Replacements in a minibinder against a KilA-N domain protein

The starting design was a 79-residue, three-helix minibinder, modelled against a largely helical surface of a KilA-N DNA-binding domain-containing protein from Bacteroidota. All structures and binding outcomes here came from computation, and none was measured.

Target sequence: MKGKIIQEKIFSIRGQQVILDKDLAELYQISLSQLHQQVQRNIKRFPKNFMFQLTAQEWNALKGGDQKLPFAFTEHGVAMLSSVLNSAPAIHMNRNIIRELVSSEFFKGCP

Starting design: NKSKAASALLKFIFRNMDNRSRKKFAKRQKALLEALKEVEIREAAGNEREVREIEREFAELAEKLEKMIQRLEEEERRQ

Predicted starting complex, target first:
């Protein structure tokens, strides 16, 4: 998926920009169940300013209208998620994140 | 495709992060680096050339992360 598509998956909820658990699972190429399992194993690392579950009203406002209320991750929550996901697809994604982190694009952002 | 996803995730992570939070993130990524290296060495299945290439690449990533961390620490001290 291209960077355009991830921008469509960023929502503003409770005054914070977030990405939903299902979309993060897709980006990491893992199941939603695998993502939830690792978060639960590491739940102490996900305070409410990192991750929270949407209310039914919030989910309705996004026109979700279906089964389970998703979890939303802020920028700090997404950063922490990279450190707890340990399946092979997630590990390969984490290496790519590290390569991007050390690229000149982000070094230029740190004068 | 995976490179684009990694770039997009990183842009989201860094949108509103201050330098202290960026430093914490870089330190966490450096701490993960040895575990990631071990997985890739295992996947090389005893191929000595691949193992040497993996070790060299990860040493370069570690060096660059350390330089980034040092810059962020210097910027923090100037404030």

The binder's first helix lay along a hydrophobic stretch that included target Ile19, Val78, Ile97 and Leu101. Its second helix ran from target Ala79 to Ile91, and its third crossed target Ile98, Arg99 and Val102. Each trial altered the best design so far, called the parent sequence. All replacements were in the binder.

Trial 1. Phe12Leu/Glu40Lys/Leu72Arg changed one residue per helix. Phe12 had nestled among target Ile10, Ile19, Val78 and their neighbours, Glu40 had paired with target Arg95, and Leu72 had touched target Cys110. The predicted outcome for binding was a steep decline. Leu12 reached only Ile10 and Ile19, Lys40 brought positive charge near Arg95, and Arg72 met target Phe107. Lost packing and charge repulsion probably both contributed.

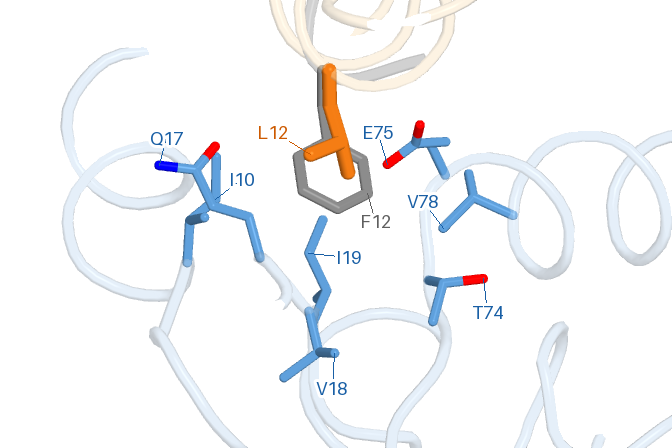
Phe12Leu near target Ile10, Ile19 and Val78, with the old side chain gray, the new one orange and target residues blue. These views use one predicted model apiece and draw its polar contacts as dashes; the text follows the consensus of the predictions, so the two can differ.

Trial 2. Leu10Ala/Glu40Asp shortened two side chains. Leu10 had rested on target Glu100, Leu101 and Phe106, and Glu40 had formed a salt bridge with target Arg95. The predicted interaction was neither stronger nor weaker, so the parent sequence stayed. Ala10 kept only Glu100, and Asp40 lost the bridge. Either those contacts were dispensable, or new ones from binder Ala44 compensated.

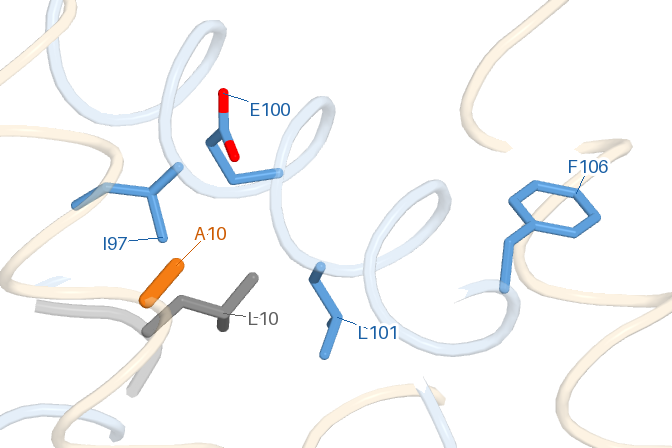
Leu10Ala near target Glu100, Leu101 and Phe106.

Trial 3. Ala6Asp/Leu72Lys introduced charges where Ala6 had sat against target Asn96 and Ile97, and Leu72 against target Cys110. Predicted affinity weakened greatly. Asp6 shifted to target Met93 and Lys72 to target Phe106. Shedding water from charged groups beside nonpolar residues may have been costly.

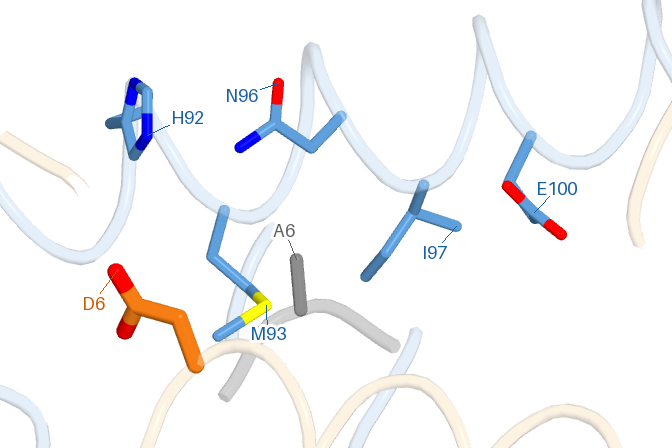
Ala6Asp near target Met93, Asn96 and Ile97.

Trial 4. Ser7Tyr/Leu65Arg replaced a first-helix serine touching target Glu100 and a third-helix leucine lying on target Leu101 and Val102. In the model, the pair strongly disfavored complex formation. Tyr7 added contact with target Phe106, but Arg65 only grazed Val102, suggesting that this hydrophobic patch accepted a charge poorly.

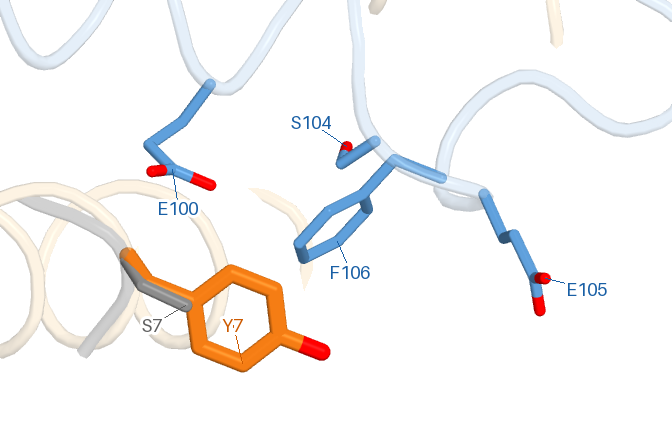
Ser7Tyr near target Glu100 and Phe106.

Trial 5. Ala5Ile/Leu32Lys changed two loosely engaged residues, Ala5 near target Leu27 and Met93, and Leu32 near target Ser82 and Ser83. The predicted outcome was an improvement, and this became the parent sequence. Ile5 packed against Leu27 and Met93, while Lys32 hydrogen-bonded to the target's Ser82 backbone and Asn94. Each seemed to suit its surroundings, one nonpolar and one polar, though neither was tested alone.

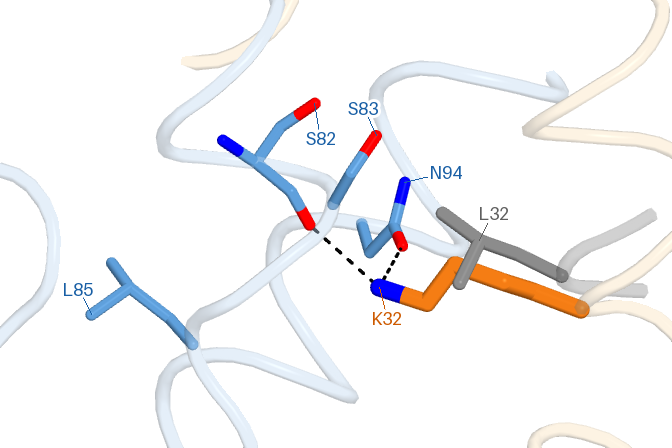
Leu32Lys near target Ser82, Ser83 and Asn94.

Trial 6. Ile13Val/Ala26Glu/Glu57Lys involved all three helices. Ile13 had covered target Val78 and Ala79, Ala26 had skimmed target Leu101, and Glu57 had paired with target Arg95 and Arg99. The predicted interaction was far weaker, with no reliable placement of the binder. Reversing the charge beside two arginines was a plausible cause, as was trimming Ile13.

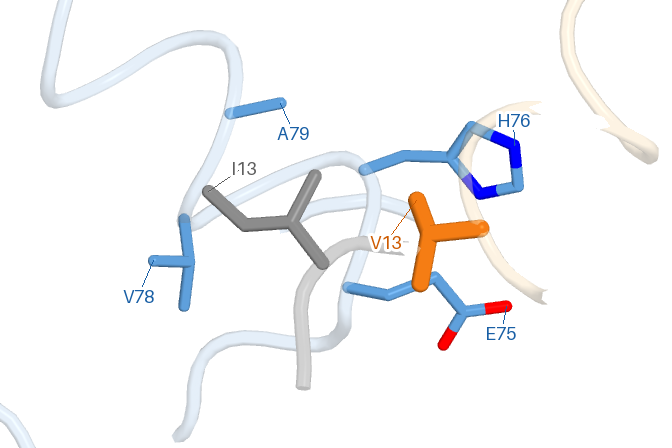
Ile13Val near target Val78 and Ala79, laid onto the parent's pose.

Trial 7. Lys2Thr/Phe12Asn altered the first helix, where Lys2 had touched target Met93 and Phe12 had filled the pocket around target Ile19 and Val78. Predicted affinity fell sharply, and the model settled on no convincing complex. A small, polar asparagine probably could not substitute for the ring in that pocket.

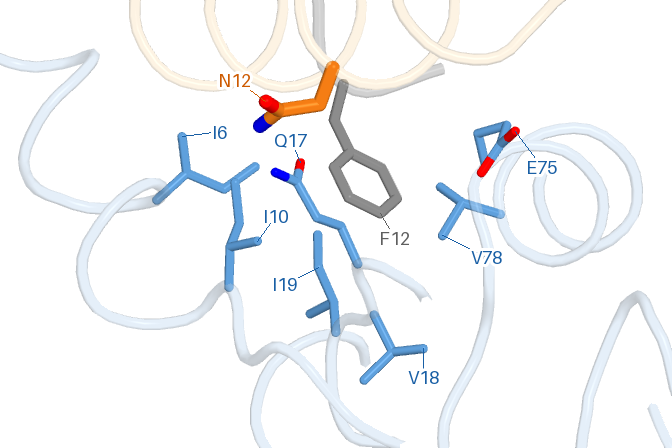
Phe12Asn near target Ile10, Ile19 and Val78, laid onto the parent's pose.

Trial 8. Ala6Phe/Leu10Lys/Phe12Ile reworked the same helix. Ala6 had faced target Ile97, Leu10 target Leu101, and Phe12 the pocket at target Ile19. Complex formation appeared heavily disfavored in the prediction, and the binder's position was uncertain. Crowding at position 6, buried charge at 10 or an underfilled pocket at 12 could each have been responsible.

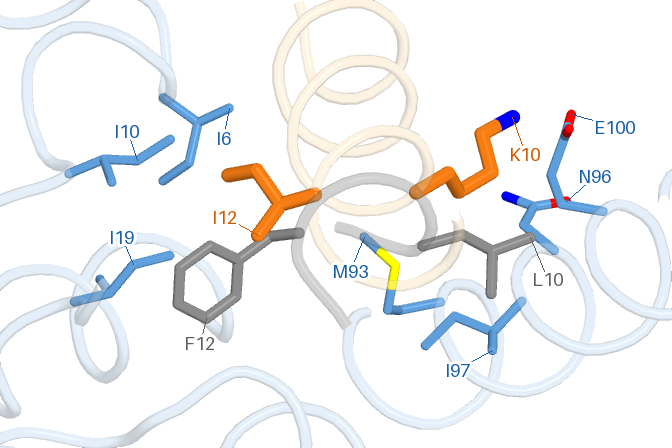
Phe12Ile and Leu10Lys with target Ile10, Ile19, Ile97 and Glu100.

Trial 9. Lys4Leu/Arg15Glu/Gln29Ile replaced three polar residues. Lys4 had touched target Lys2, while Arg15 and Gln29 had hydrogen-bonded to target Gln17 and Asn94, respectively. The predicted outcome was a decline. Leu4 stayed on Lys2, Glu15 moved to target Phe106, and Ile29 kept only its packing on target Ile98. The lost hydrogen bonds may have mattered, since isoleucine's side chain can make none.

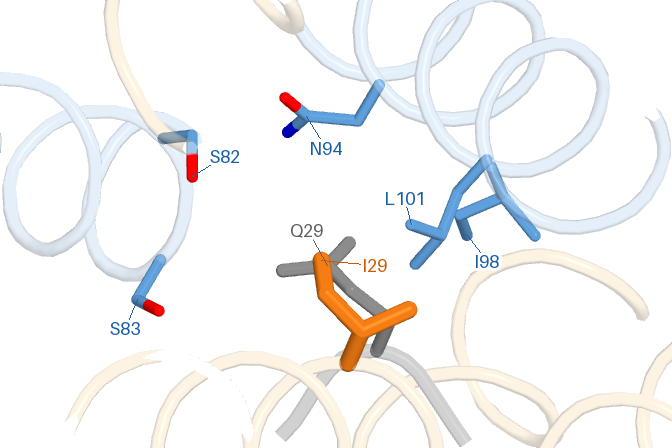
Gln29Ile near target Ser82, Asn94 and Ile98.

Trial 10. Lys2Leu/Ala35Phe replaced the lysine on target Met93 and a second-helix alanine with no consistent partner. The predicted interaction was stronger, and both were carried forward. Leu2 touched target His92, Phe35 lay on target Asn86 and Ile91, and binder Lys32 gained a hydrogen bond to Asn86. The ring plausibly covered surface that alanine could not reach, although Leu2 may have shared the credit.

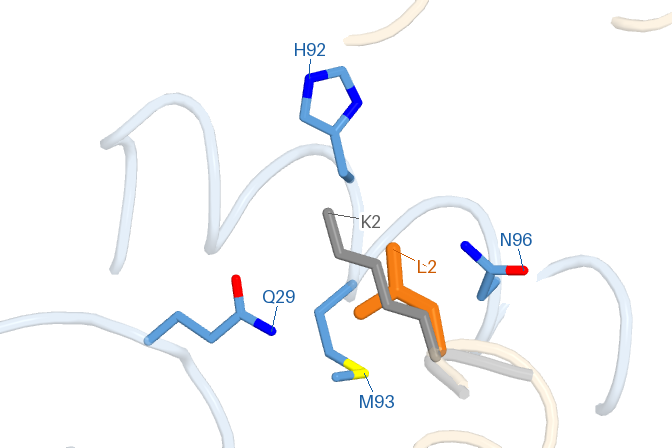
Lys2Leu near target His92 and Met93.

Trial 11. Leu2Phe/Phe58Arg changed residues that had rested on target His92 and Arg95, respectively. Predicted affinity weakened. Phe2 spread onto target Gln29, Met93 and Asn96, but Arg58, perhaps repelled by Arg95, found no lasting partner. The binder's own Gln29 lost its hydrogen bonds to target Ser82 and Asn94, suggesting a slight shift in seating.

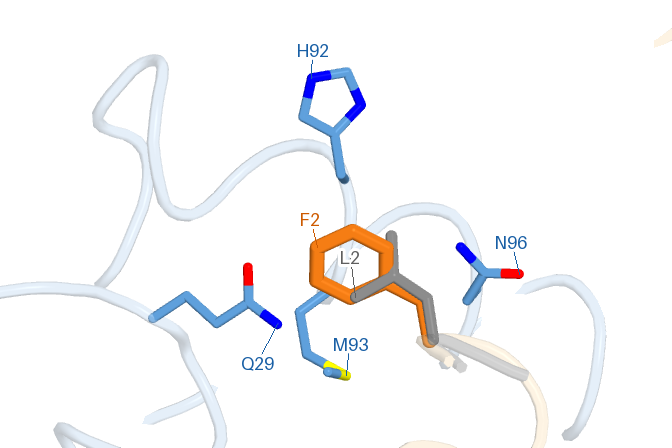
Leu2Phe near target Gln29, His92, Met93 and Asn96.

Trial 12. Ser7Tyr/Arg15Asn changed the serine on target Glu100 and the arginine bonded to target Gln17. Modelled complex formation seemed unaffected, and neither was kept. Tyr7 hydrogen-bonded to target Glu105, while Asn15 disengaged, so a gain may have offset a loss. Since Tyr7 was tolerated here, Leu65Arg became the likelier cause of the decline in trial 4.

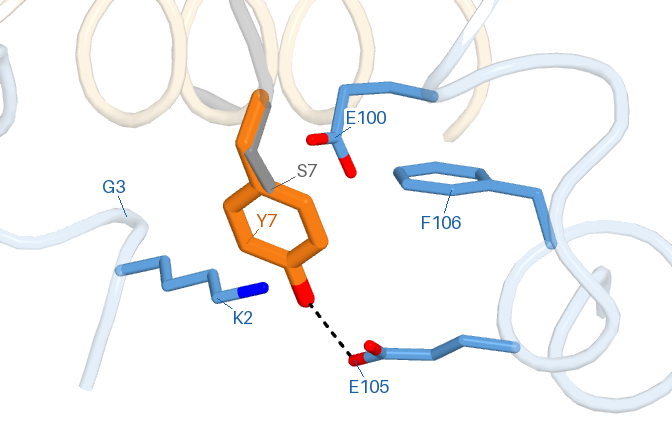
Ser7Tyr near target Glu100, Glu105 and Phe106.

Trial 13. Met17Phe/Phe25Leu/Lys64Ile altered the loop methionine on target Glu75 and His76, the second-helix ring on target Ala79 and Leu101, and the third-helix lysine on target Val102. The predicted outcome was a severe decline, without a dependable binding pose. Shrinking Phe25 might have left a cavity, but no new contacts were available to test that idea.

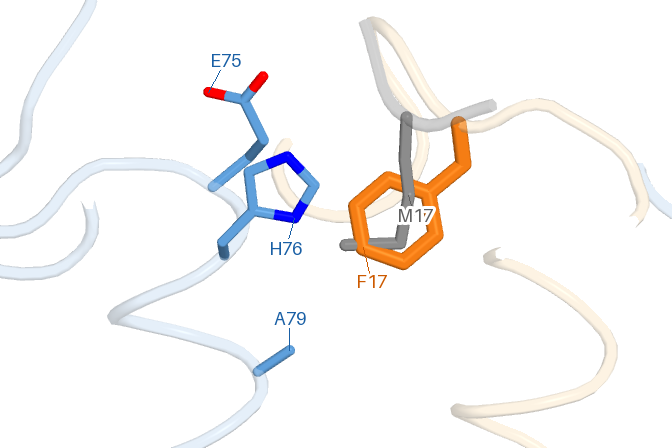
Met17Phe near target Glu75 and His76.

Trial 14. Ala6Tyr/Glu43Pro replaced the alanine against target Asn96 and Ile97 and a glutamate hydrogen-bonded to target His92. The predicted interaction was much weaker. Tyr6 bonded to Asn96 but left Ile97, binder Ile5 lost its packing, and Pro43 made no stable contact. Tyrosine may have pushed the first helix away, while proline, lacking a backbone NH, may have disturbed the second.

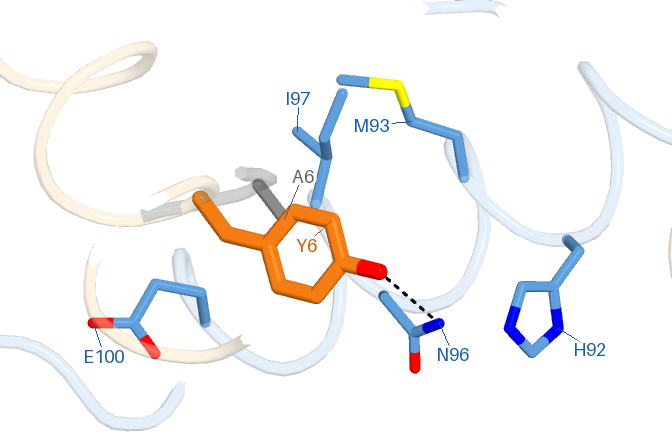
Ala6Tyr near target Met93, Asn96 and Ile97.

Trial 15. Leu33Arg/Glu57Gln changed a leucine on target Ile98 and the glutamate paired with target Arg99. Predicted affinity dropped greatly, and no trustworthy arrangement emerged. Both replacements made the binder more positive near the target's arginines, which probably worked against it.

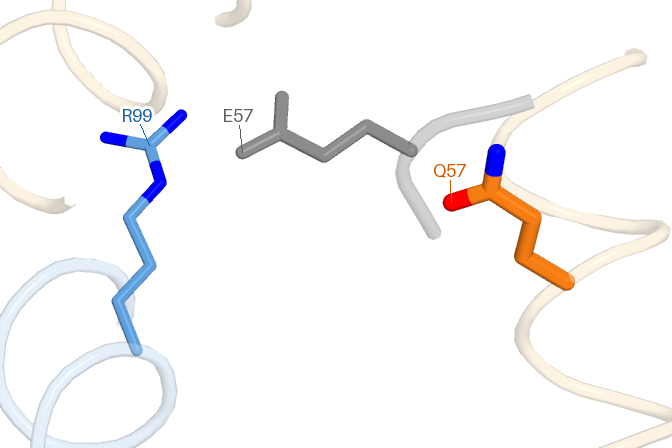
Glu57Gln near target Arg99, laid onto the parent's pose.

Trial 16. Arg15Pro/Leu65Phe replaced the arginine bonded to target Gln17 and the leucine on target Ile98, Leu101 and Val102. The model strongly disfavored the resulting complex. Pro15 disengaged, Phe65 kept the same partners, and binder Lys32 and Phe35 lost target Asn86. These contacts did not identify a cause, though helix distortion by proline or crowding by the ring was possible.

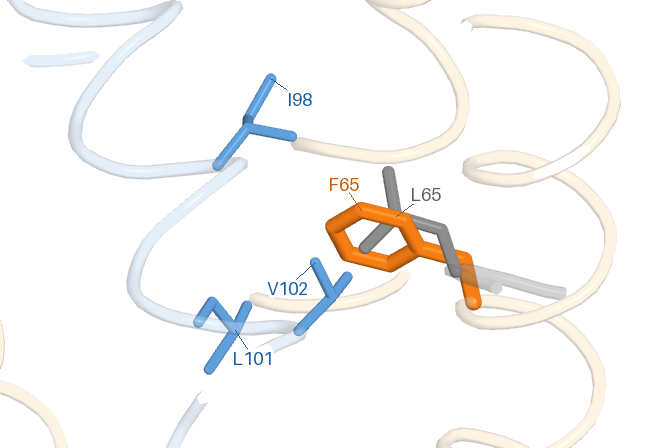
Leu65Phe near target Ile98, Leu101 and Val102.

Trial 17. Leu2Trp/Glu57Arg changed the residues on target His92 and Arg99, respectively. The predicted outcome was a decline. Trp2 reached the same surface as Phe2 had, and binder Gln29 again lost its hydrogen bonds, hinting that a large ring here altered the seating. Arg57 also forfeited the salt bridge, although binder Glu43 gained one with target Arg95.

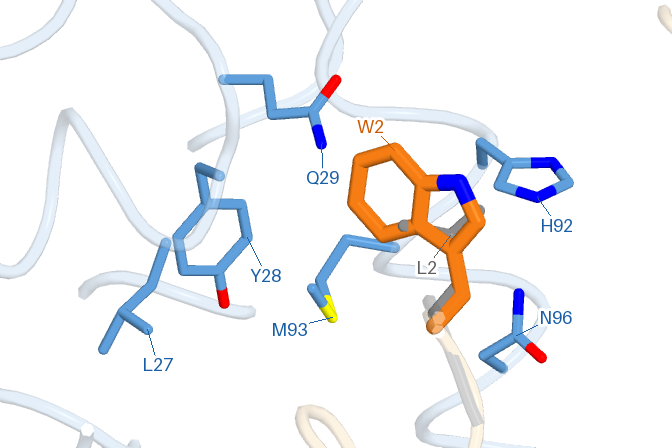
Leu2Trp near target Gln29, His92, Met93 and Asn96.

Trial 18. Phe14Trp/Lys64Arg/Glu75Ala altered Phe14 on target Leu101, Lys64 on target Val102, and the binder's unengaged Glu75. The predicted interaction was about as strong as before, and the parent sequence stood. Trp14 added target Phe106, Arg64 bonded to the Val102 backbone, and Ala75 touched target Pro111. These gains may have been too peripheral to count, or offset by binder Arg15 losing its hydrogen bond.

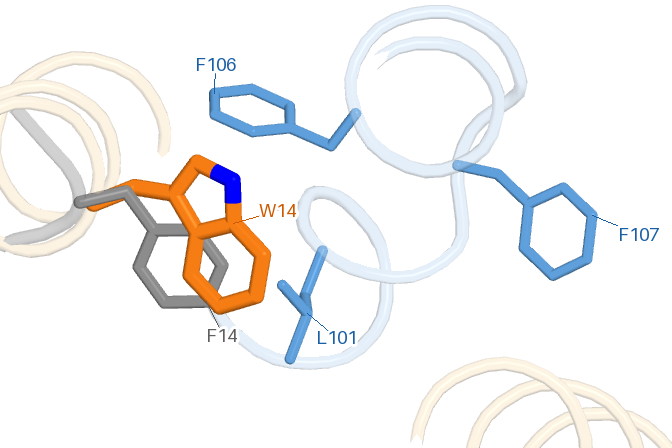
Phe14Trp near target Leu101 and Phe106.

Trial 19. Asn19Ile/Arg28Met/Leu36Met changed the second helix. Asn19 had no regular partner, Arg28 had touched target Met80 and bonded to target Ser83, and Leu36 had lain on target Ile91 and Asn94. Predicted affinity improved, and all three were kept. Ile19 remained unengaged, Met28 retained Met80, and Met36 extended to target Arg95 and Ile98. Methionine's flexible reach offered a plausible explanation, but no replacement was isolated.

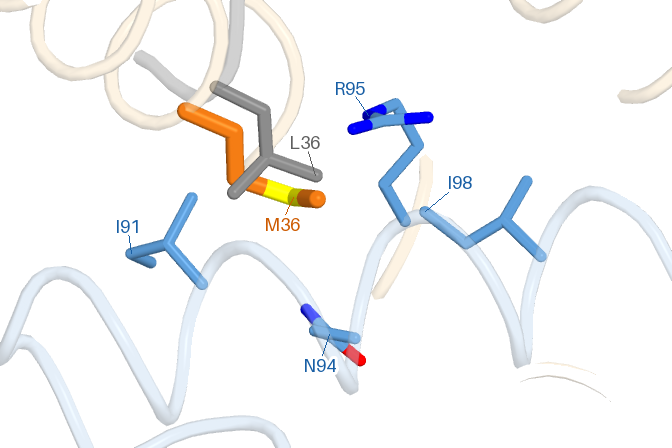
Leu36Met near target Ile91, Asn94, Arg95 and Ile98.

That design was the best overall, with a confidently modelled interface and far better predicted binding than the start. It carried Lys2Leu/Ala5Ile/Asn19Ile/Arg28Met/Leu32Lys/Ala35Phe/Leu36Met.

Final design: NLSKIASALLKFIFRNMDIRSRKKFAKMQKAKLEFMKEVEIREAAGNEREVREIEREFAELAEKLEKMIQRLEEEERRQ

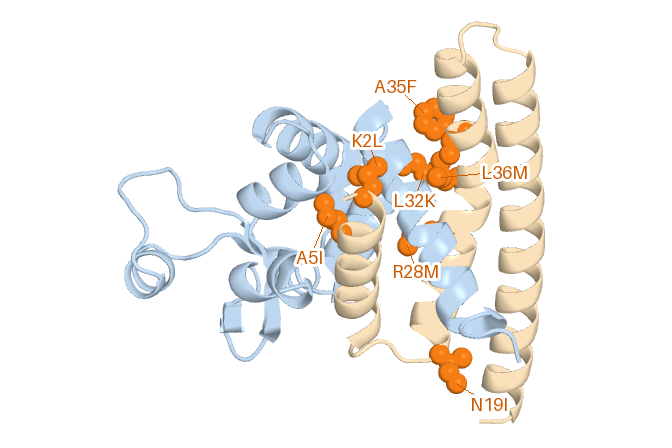
The final complex, with the target pale blue, the binder pale orange and side chains differing from the start as orange spheres.

Because replacements always came in groups, what this target wanted could only be inferred. The predictions favored a hydrophobic first helix, with Phe12 in the pocket at target Ile19 and Val78, Ile13 beside it, Ile5 on target Leu27 and Met93, and a small Ala6 against target Ile97. On the second helix they favored hydrogen-bond donors, Gln29 and Lys32, near target Ser82, Asn86 and Asn94, followed by nonpolar Phe35 and Met36 over target Ile91. On the third they favored acidic Glu57 facing target Arg95 and Arg99, and Leu65 on target Ile98 and Val102. They argued against shrinking Phe12, large rings at position 2, bulk or charge at 6, prolines within helices, and added positive charge at 65, at 72 or near the target's arginines.